# Designing a minibinder for a treble-clef zinc-finger protein

How can one small protein suit a surface where leucines lie close to arginines, acidic side chains and exposed backbone? Nonpolar groups favor burial, while polar groups need new partners when they give up water. This is the problem posed by our target, a protein containing the C-terminal treble-clef zinc-finger domain of elongation factor G-binding proteins.

Target sequence: MQPLTEREIRSSFVNCSKGDAKRMPIPRDLDAQPWDDLDFFGWNDRSMPGRAYLVTPHEDRLVGIAMRYETGGSGRAQLCSICLTTHTGSGVSLLTAKKTGESGRRGNTVGIYMCTDLACSLYARNKRRPALGNRYREDLTDEQKAERVRTNLSAFIDRLSS

Starting binder, 86 residues: MIERRIRFGDFTAKYQRDGDAALFIFYPRNGPRYRYAALLADEDVDGEIEVNGEVFPPGASEEEKRRQREVMRRALREFREERRRR

Computed backbone of the complex, before any changes:
Amino acid sequence: MQPLTEREIRSSFVNCSKGDAKRMPIPRDLDAQPWDDLDFFGWNDRSMPGRAYLVTPHEDRLVGIAMRYETGGSGRAQLCSICLTTHTGSGVSLLTAKKTGESGRRGNTVGIYMCTDLACSLYARNKRRPALGNRYREDLTDEQKAERVRTNLSAFIDRLSS
Amino acid sequence: MIERRIRFGDFTAKYQRDGDAALFIFYPRNGPRYRYAALLADEDVDGEIEVNGEVFPPGASEEEKRRQREVMRRALREFREERRRR
Repeated sequence: MQPLTEREIRSSFVNCSKGDAKRMPIPRDLDAQPWDDLDFFGWNDRSMPGRAYLVTPHEDRLVGIAMRYETGGSGRAQLCSICLTTHTGSGVSLLTAKKTGESGRRGNTVGIYMCTDLACSLYARNKRRPALGNRYREDLTDEQKAERVRTNLSAFIDRLSS
Repeated sequence: MIERRIRFGDFTAKYQRDGDAALFIFYPRNGPRYRYAALLADEDVDGEIEVNGEVFPPGASEEEKRRQREVMRRALREFREERRRR
């Protein structure tokens, strides 16, 4: 994806207040991010455990999503719904996001199991190695795996306004 | 790591097991090579099959999900029986 500015990131959020978007922590190292290998830009809040954010191109605009998850882990292998990387411990979390519009104001949410570190694009490209290693080999190119990341993420984003 | 392929109607399921966990990926036999679904299963202390993760493509029908889960369960039962014979 193209590099993002702090202003673009803060103005992209669809499921939180303008005040929340203004105050959210954004990584200071935006210029150092591997933008060419990212299908979305995601990060955890370092000061408030269990808060995460992502921003991605969707339908000719940027869409930012604020999410929450319960900290802690499992001894069992778990599966990311976005990139299909397997993890143990807290490597996969159930991330929940408020729905957009009036449904979200009523407290309705949608959830997804995904990589807690939000590094799905890098796992899909073999540019980050999961702790379990590569337990499963697929006969797909990196481009096909990246398209899958975008498709699965787009489907999740669509659930926010349904 | 143990890899096995299972035919299932218009799909080929690829099955890989490493320890107690098994990952199934269903690919369409005809058309794009995109993964149709992924199922991650494990065994609990009682030897019961437990599904730890499911990923289905957007628009997958509930009937198709049910059939894919059944293929997974059958394959895991067959693998357990083969292991007991050793």

All structures and binding effects here are computed, so they are presumably sensible estimates, but none is a measurement.

The site includes target loops around Leu79 and from Arg135 to Leu140, plus the helical stretch from Gln144 to Ala155. Each mutant is compared with the parent sequence, meaning the best design so far. Swaps always refer to the binder.

## K14H

What happens when Lys14, on the binder's second strand, becomes histidine? The mutant ranks far better and becomes the parent sequence. Lys14 hydrogen-bonds to the backbone of target Arg137, whereas His14 only grazes Arg137 and Glu138. Binder Glu3, however, gains a salt bridge to Arg137. Removing a positive charge near that arginine may favor the new pairing.

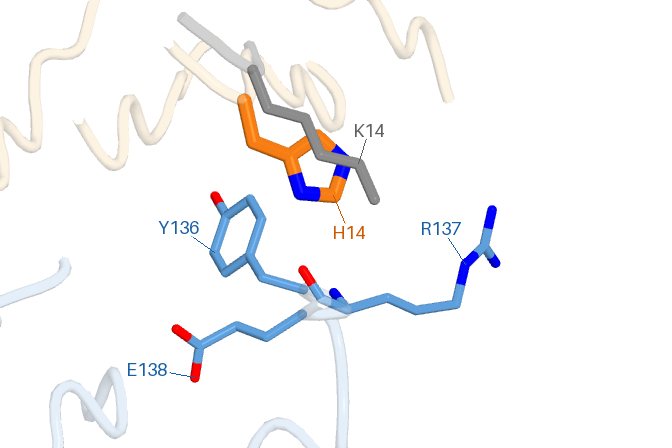
K14H near target Tyr136, Arg137 and Glu138, with the old side chain gray, the new one orange and target residues blue. Here and below, any dashes link polar atoms that lie close in one sampled model; only those that persist from model to model count as bonds in the text.

## Y36F and N52Q

What follows from removing a hydroxyl at loop residue Tyr36 while lengthening Asn52 on strand five? Predicted binding is greatly reduced. Phe36 still rests against target Leu84 and Arg148 but cannot make tyrosine's hydrogen bond to Asn152. Gln52 lies against target Arg76, giving up asparagine's bond to the Ala77 backbone. Either loss could matter, and this mutant cannot separate them.

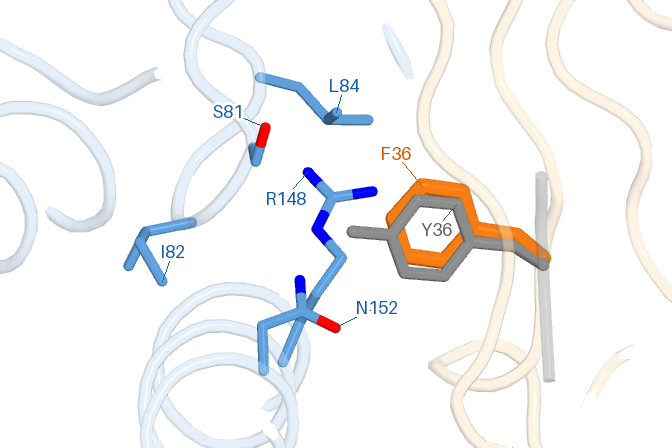
Y36F beside target Ser81, Ile82, Leu84, Arg148 and Asn152.

## Y27R

How does arginine fare in place of Tyr27 on strand three? It ranks far worse. Tyr27 hydrogen-bonds to target Glu138, and although arginine looks like a natural partner for an acid, it finds no lasting contact. Binder Asp18 also loses its backbone bond and packing with target Arg135, and binder Pro58 leaves Thr151. The rigid ring may position a hydrogen-bond donor in a way the flexible chain cannot.

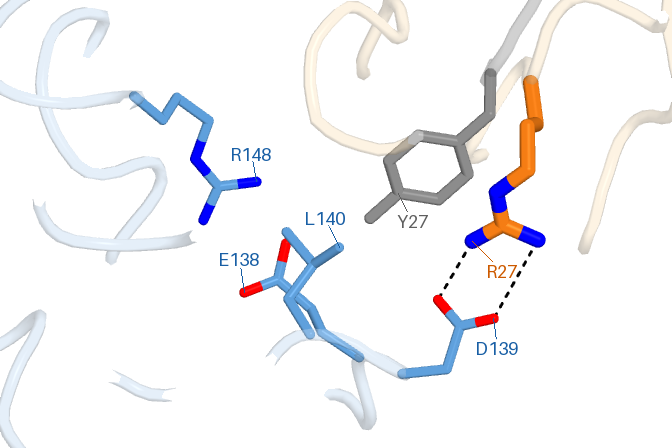
Y27R beside target Glu138, Asp139, Leu140 and Arg148.

## N52S

What does shortening Asn52 to serine do? The swap is predicted to be harmful. Ser52 keeps the hydrogen bond to the backbone of target Ala77, so that bond does not explain the difference. The cost may lie elsewhere: binder Tyr27 loses its bond to target Glu138, even as binder Leu40 gains contact with Tyr136.

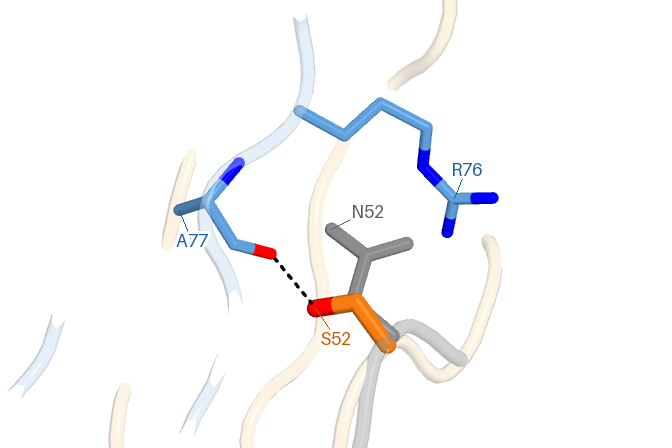
N52S beside target Arg76 and Ala77.

## Y36F and G53Q

What if phenylalanine at 36 comes with glutamine in place of Gly53, on strand five? Predicted binding is essentially unchanged, and the parent sequence stays. The binder shifts, and Phe36 retains none of tyrosine's steady contacts. Where glycine merely brushes target Leu79, Gln53 presses against Gln78 and Leu79 and bonds to the Leu79 backbone. Binder Tyr34 takes up contact with target Leu84 as binder Ala38 loses it. Gains and losses appear to balance in this different arrangement.

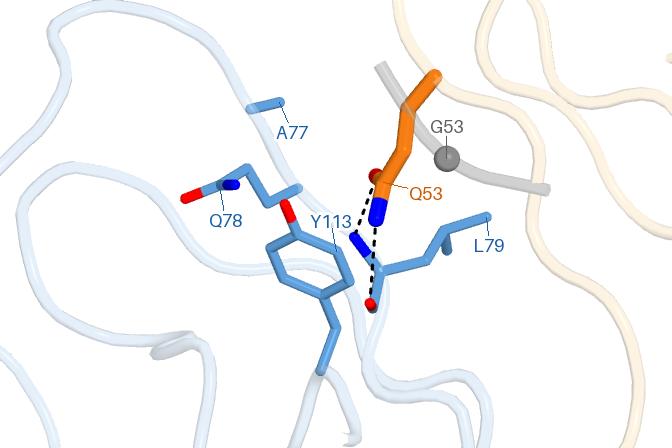
G53Q beside target Ala77, Gln78, Leu79 and Tyr113.

## Y27R and E50L

How does arginine at 27 fare alongside leucine in place of Glu50, on strand five? The mutant ranks far worse. These swaps remove the groups that hydrogen-bond to target Glu138 and form a salt bridge with Arg76. The prediction cannot place the binder reliably, so new contacts are unknown. Y27R is already very costly alone, leaving the contribution of E50L unclear.

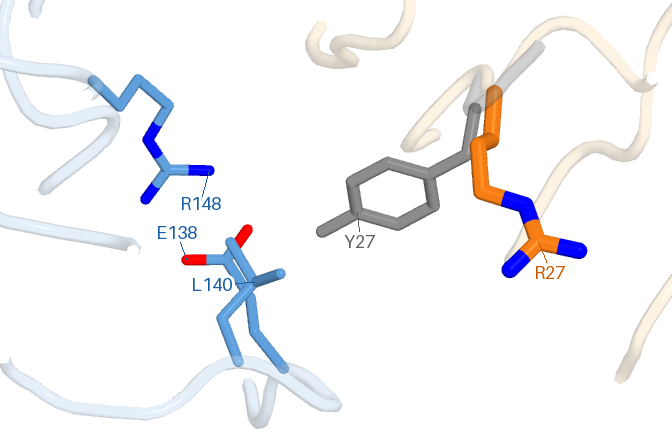
Y27R laid onto the earlier design's pose, beside target Glu138, Leu140 and Arg148.

## E3D and V55N

What comes of shortening Glu3 on strand one and making Val55 on strand five polar? Predicted binding is sharply reduced. Asp3 preserves the salt bridge to target Arg137. Val55 nestles against target Leu79, Ser81 and Leu84, whereas Asn55 gains a bond to the Ser81 backbone but leaves Leu79, as does binder Leu23. An amide probably suits this greasy patch poorly, though neither swap is tested alone.

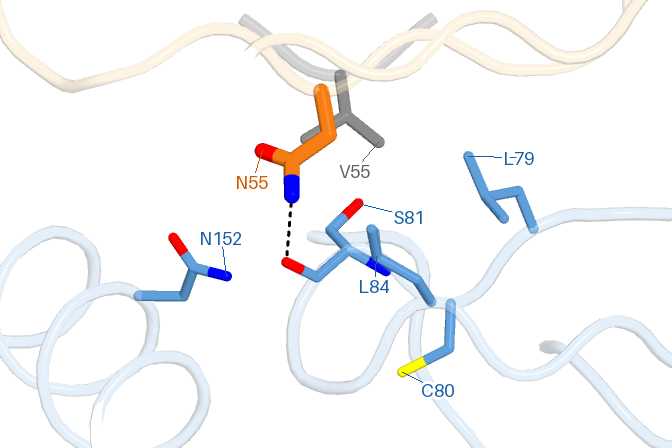
V55N beside target Leu79, Cys80, Ser81, Leu84 and Asn152.

## N52Y

What is the effect of tyrosine at position 52? It is predicted to be very harmful. Asparagine bonds to the backbone of target Ala77, but with tyrosine no trustworthy binding arrangement emerges. The ring may be too bulky beside this loop, although there are no contacts to confirm that.

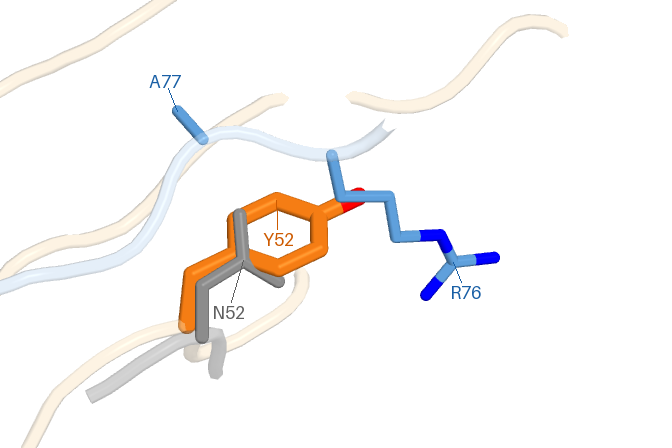
N52Y beside target Arg76 and Ala77.

## D18G and L40I

How does the binder respond to glycine for Asp18 on strand two and isoleucine for Leu40 on strand four? It ranks worse. Ile40 covers the same target residues as leucine: Ala77, Gln78, Leu79 and Thr86. Gly18 trades aspartate's salt bridge, packing and backbone bond with target Arg135 for a backbone bond to Tyr136. The lost charge pair is the likelier cause, but the swaps are not separated.

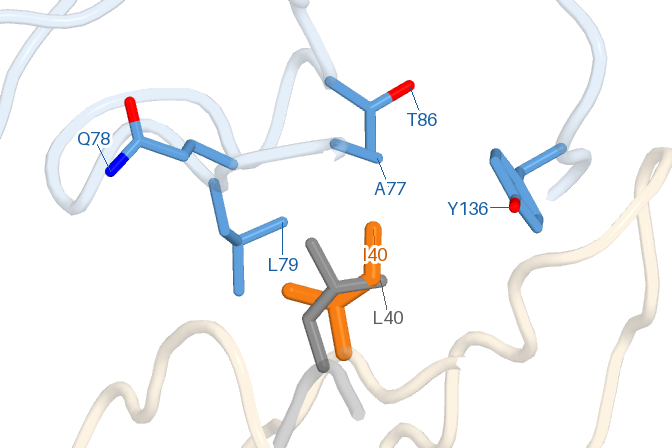
L40I beside target Ala77, Gln78, Leu79, Thr86 and Tyr136.

## Y36F

What does phenylalanine at 36 do on its own? Predicted binding falls steeply. The ring stays against target Leu84 and Arg148, but the hydrogen bond to Asn152 disappears, along with the salt bridge from binder Arg5 to target Asp139. Ring packing without a polar partner seems insufficient here. The earlier neutral result therefore suggests that G53Q compensates for this swap.

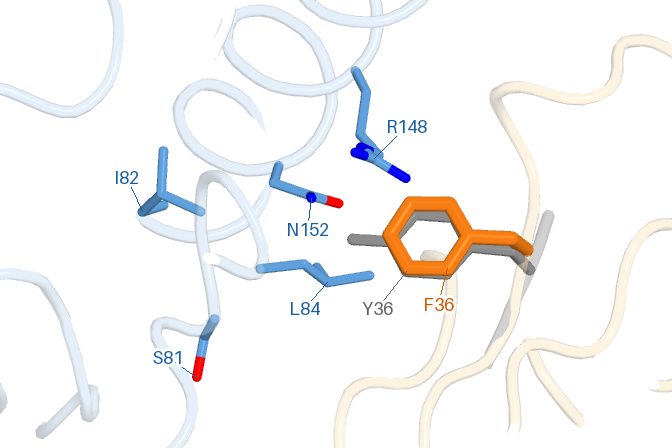
Y36F beside target Ser81, Ile82, Leu84, Arg148 and Asn152.

## Y36T

And what about threonine at 36? This mutant ranks far better and becomes the parent sequence. Thr36 gives up tyrosine's packing and its bond to target Asn152, and hydrogen-bonds to Arg148 instead. Nearby, binder Tyr34 settles against target Gln144, Glu147 and Arg148. Neither the ring at 36 nor the Asn152 bond is essential, then. A small hydroxyl-bearing residue may keep a polar link to the helix while letting Tyr34 approach.

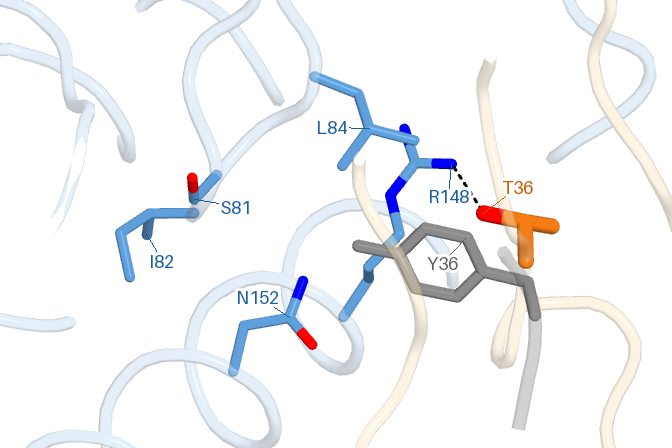
Y36T beside target Ser81, Ile82, Leu84, Arg148 and Asn152.

## G53L

What happens when Gly53 becomes leucine? Predicted binding is reduced. Leu53 sits against target Leu79, which glycine hardly reaches, but binder Leu40 loses Gln78 and Leu79, and binder Tyr27 loses its bond to Glu138. The new side chain seems to displace existing contacts. Size alone is an incomplete explanation, since glutamine is accommodated here in a different sequence and a shifted pose.

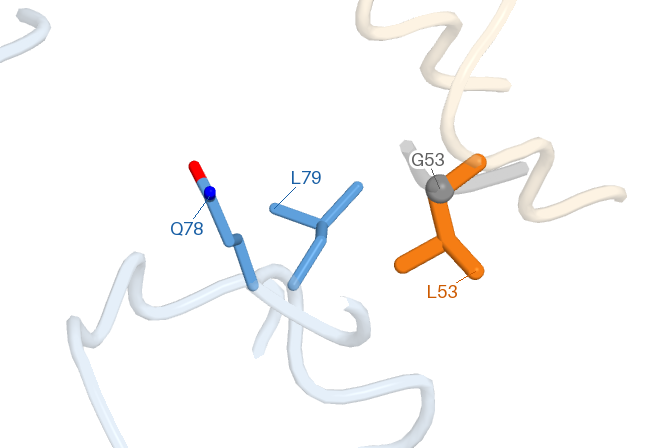
G53L beside target Gln78 and Leu79.

## D42H and E82D

What results from histidine for Asp42 on strand four and aspartate for Glu82 in the binder's helix? Predicted binding is improved, and both swaps enter the parent sequence. Asp42 only skims target Arg76, His42 has no persistent contact, and neither acid at 82 engages the target steadily. Elsewhere, binder Asn52 loses a bond to target Arg76 and binder Pro58 leaves Ala155. The contacts do not explain the gain, and neither swap can claim it alone.

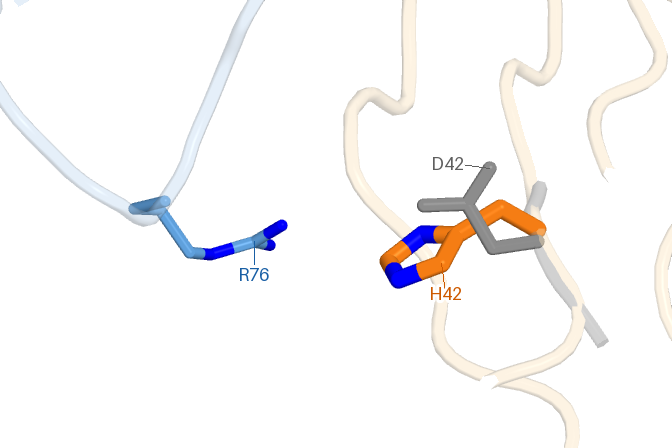
D42H near target Arg76.

## Y34H and V55I

How do histidine at loop residue Tyr34 and isoleucine at Val55 compare with the parent sequence? Together they are predicted to be harmless, though no better, and are not kept. His34 stays against target Glu147 and Arg148, exchanging contact with Gln144 for a hydrogen bond to Thr151. Ile55 matches valine's contacts with target Leu79, Ser81 and Leu84. Keeping a ring at 34 and a branched nonpolar group at 55 may preserve what matters.

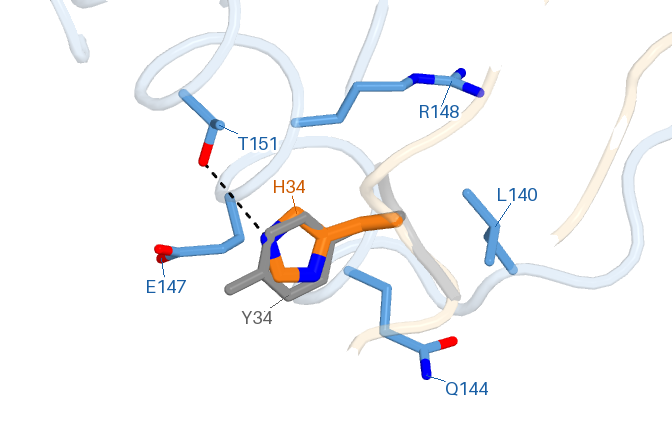
Y34H beside target Leu140, Gln144, Glu147, Arg148 and Thr151.

## L23R

What does arginine do in place of Leu23 on strand three? The mutant ranks worse. Leucine spans target Leu79 and Tyr136, while Arg23 keeps Tyr136 and bonds to its backbone but abandons Leu79. Binder Gln16 and Ile25 also lose packing on target Arg137 and Glu138, respectively. The added hydrogen bond apparently cannot repay the disturbed packing.

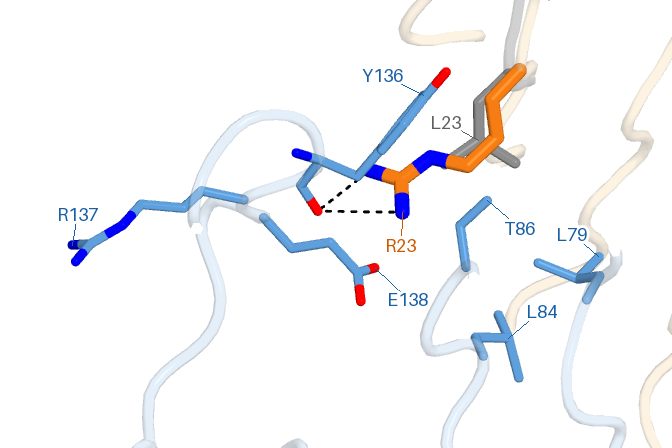
L23R beside target Leu79, Leu84, Thr86, Tyr136, Arg137 and Glu138.

## G53A

What does adding a methyl group at Gly53 do? Predicted binding is about the same, so glycine stays. Ala53 makes fuller contact with target Leu79, and binder Asn52 bonds to the Ala77 backbone, while binder Leu40 loses Thr86. There seems to be room for a methyl group, but little to gain from it.

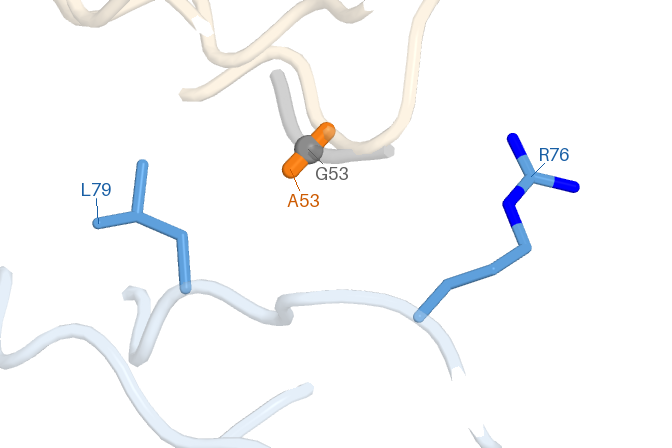
G53A beside target Arg76 and Leu79.

## The resulting design

The best design carries K14H, Y36T, D42H and E82D. It ranks far better than the start, and its interface is predicted with confidence.

Final sequence: MIERRIRFGDFTAHYQRDGDAALFIFYPRNGPRYRTAALLAHEDVDGEIEVNGEVFPPGASEEEKRRQREVMRRALREFREDRRRR

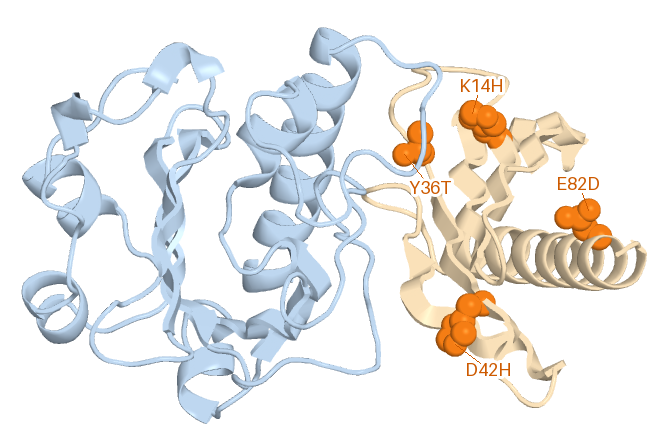
The final complex, with the target pale blue, the binder pale orange and side chains that differ from the start as orange spheres.

## What this target wants

Over target Leu79 and Leu84, the predictions favor nonpolar side chains, supplied by binder Leu23, Ala38, Leu40 and Val55. Mutants with arginine at 23 or asparagine at 55 rank worse despite new hydrogen bonds.

Along the target's charged loop, they favor well-placed polar partners: binder Asp18 for Arg135, Gln16 for the Arg137 backbone, Tyr27 for Glu138 and Arg5 for Asp139. Gln16 and Arg5 are never swapped, so their roles rest on modelled contacts alone. Histidine is preferred to lysine at binder position 14, despite making little contact.

Against the target helix, the favored combination is a small hydrogen-bonding residue, binder Thr36, beside a ring at 34, with Pro58 resting on target Thr151. Elsewhere in the binder, the predictions support asparagine at 52, glycine or alanine at 53, and His42 with Asp82 as an unexplained pair. They argue against arginine at 27, phenylalanine alone at 36, serine or tyrosine at 52, and leucine at 53. Above all, they favor new contacts that leave the surrounding packing intact.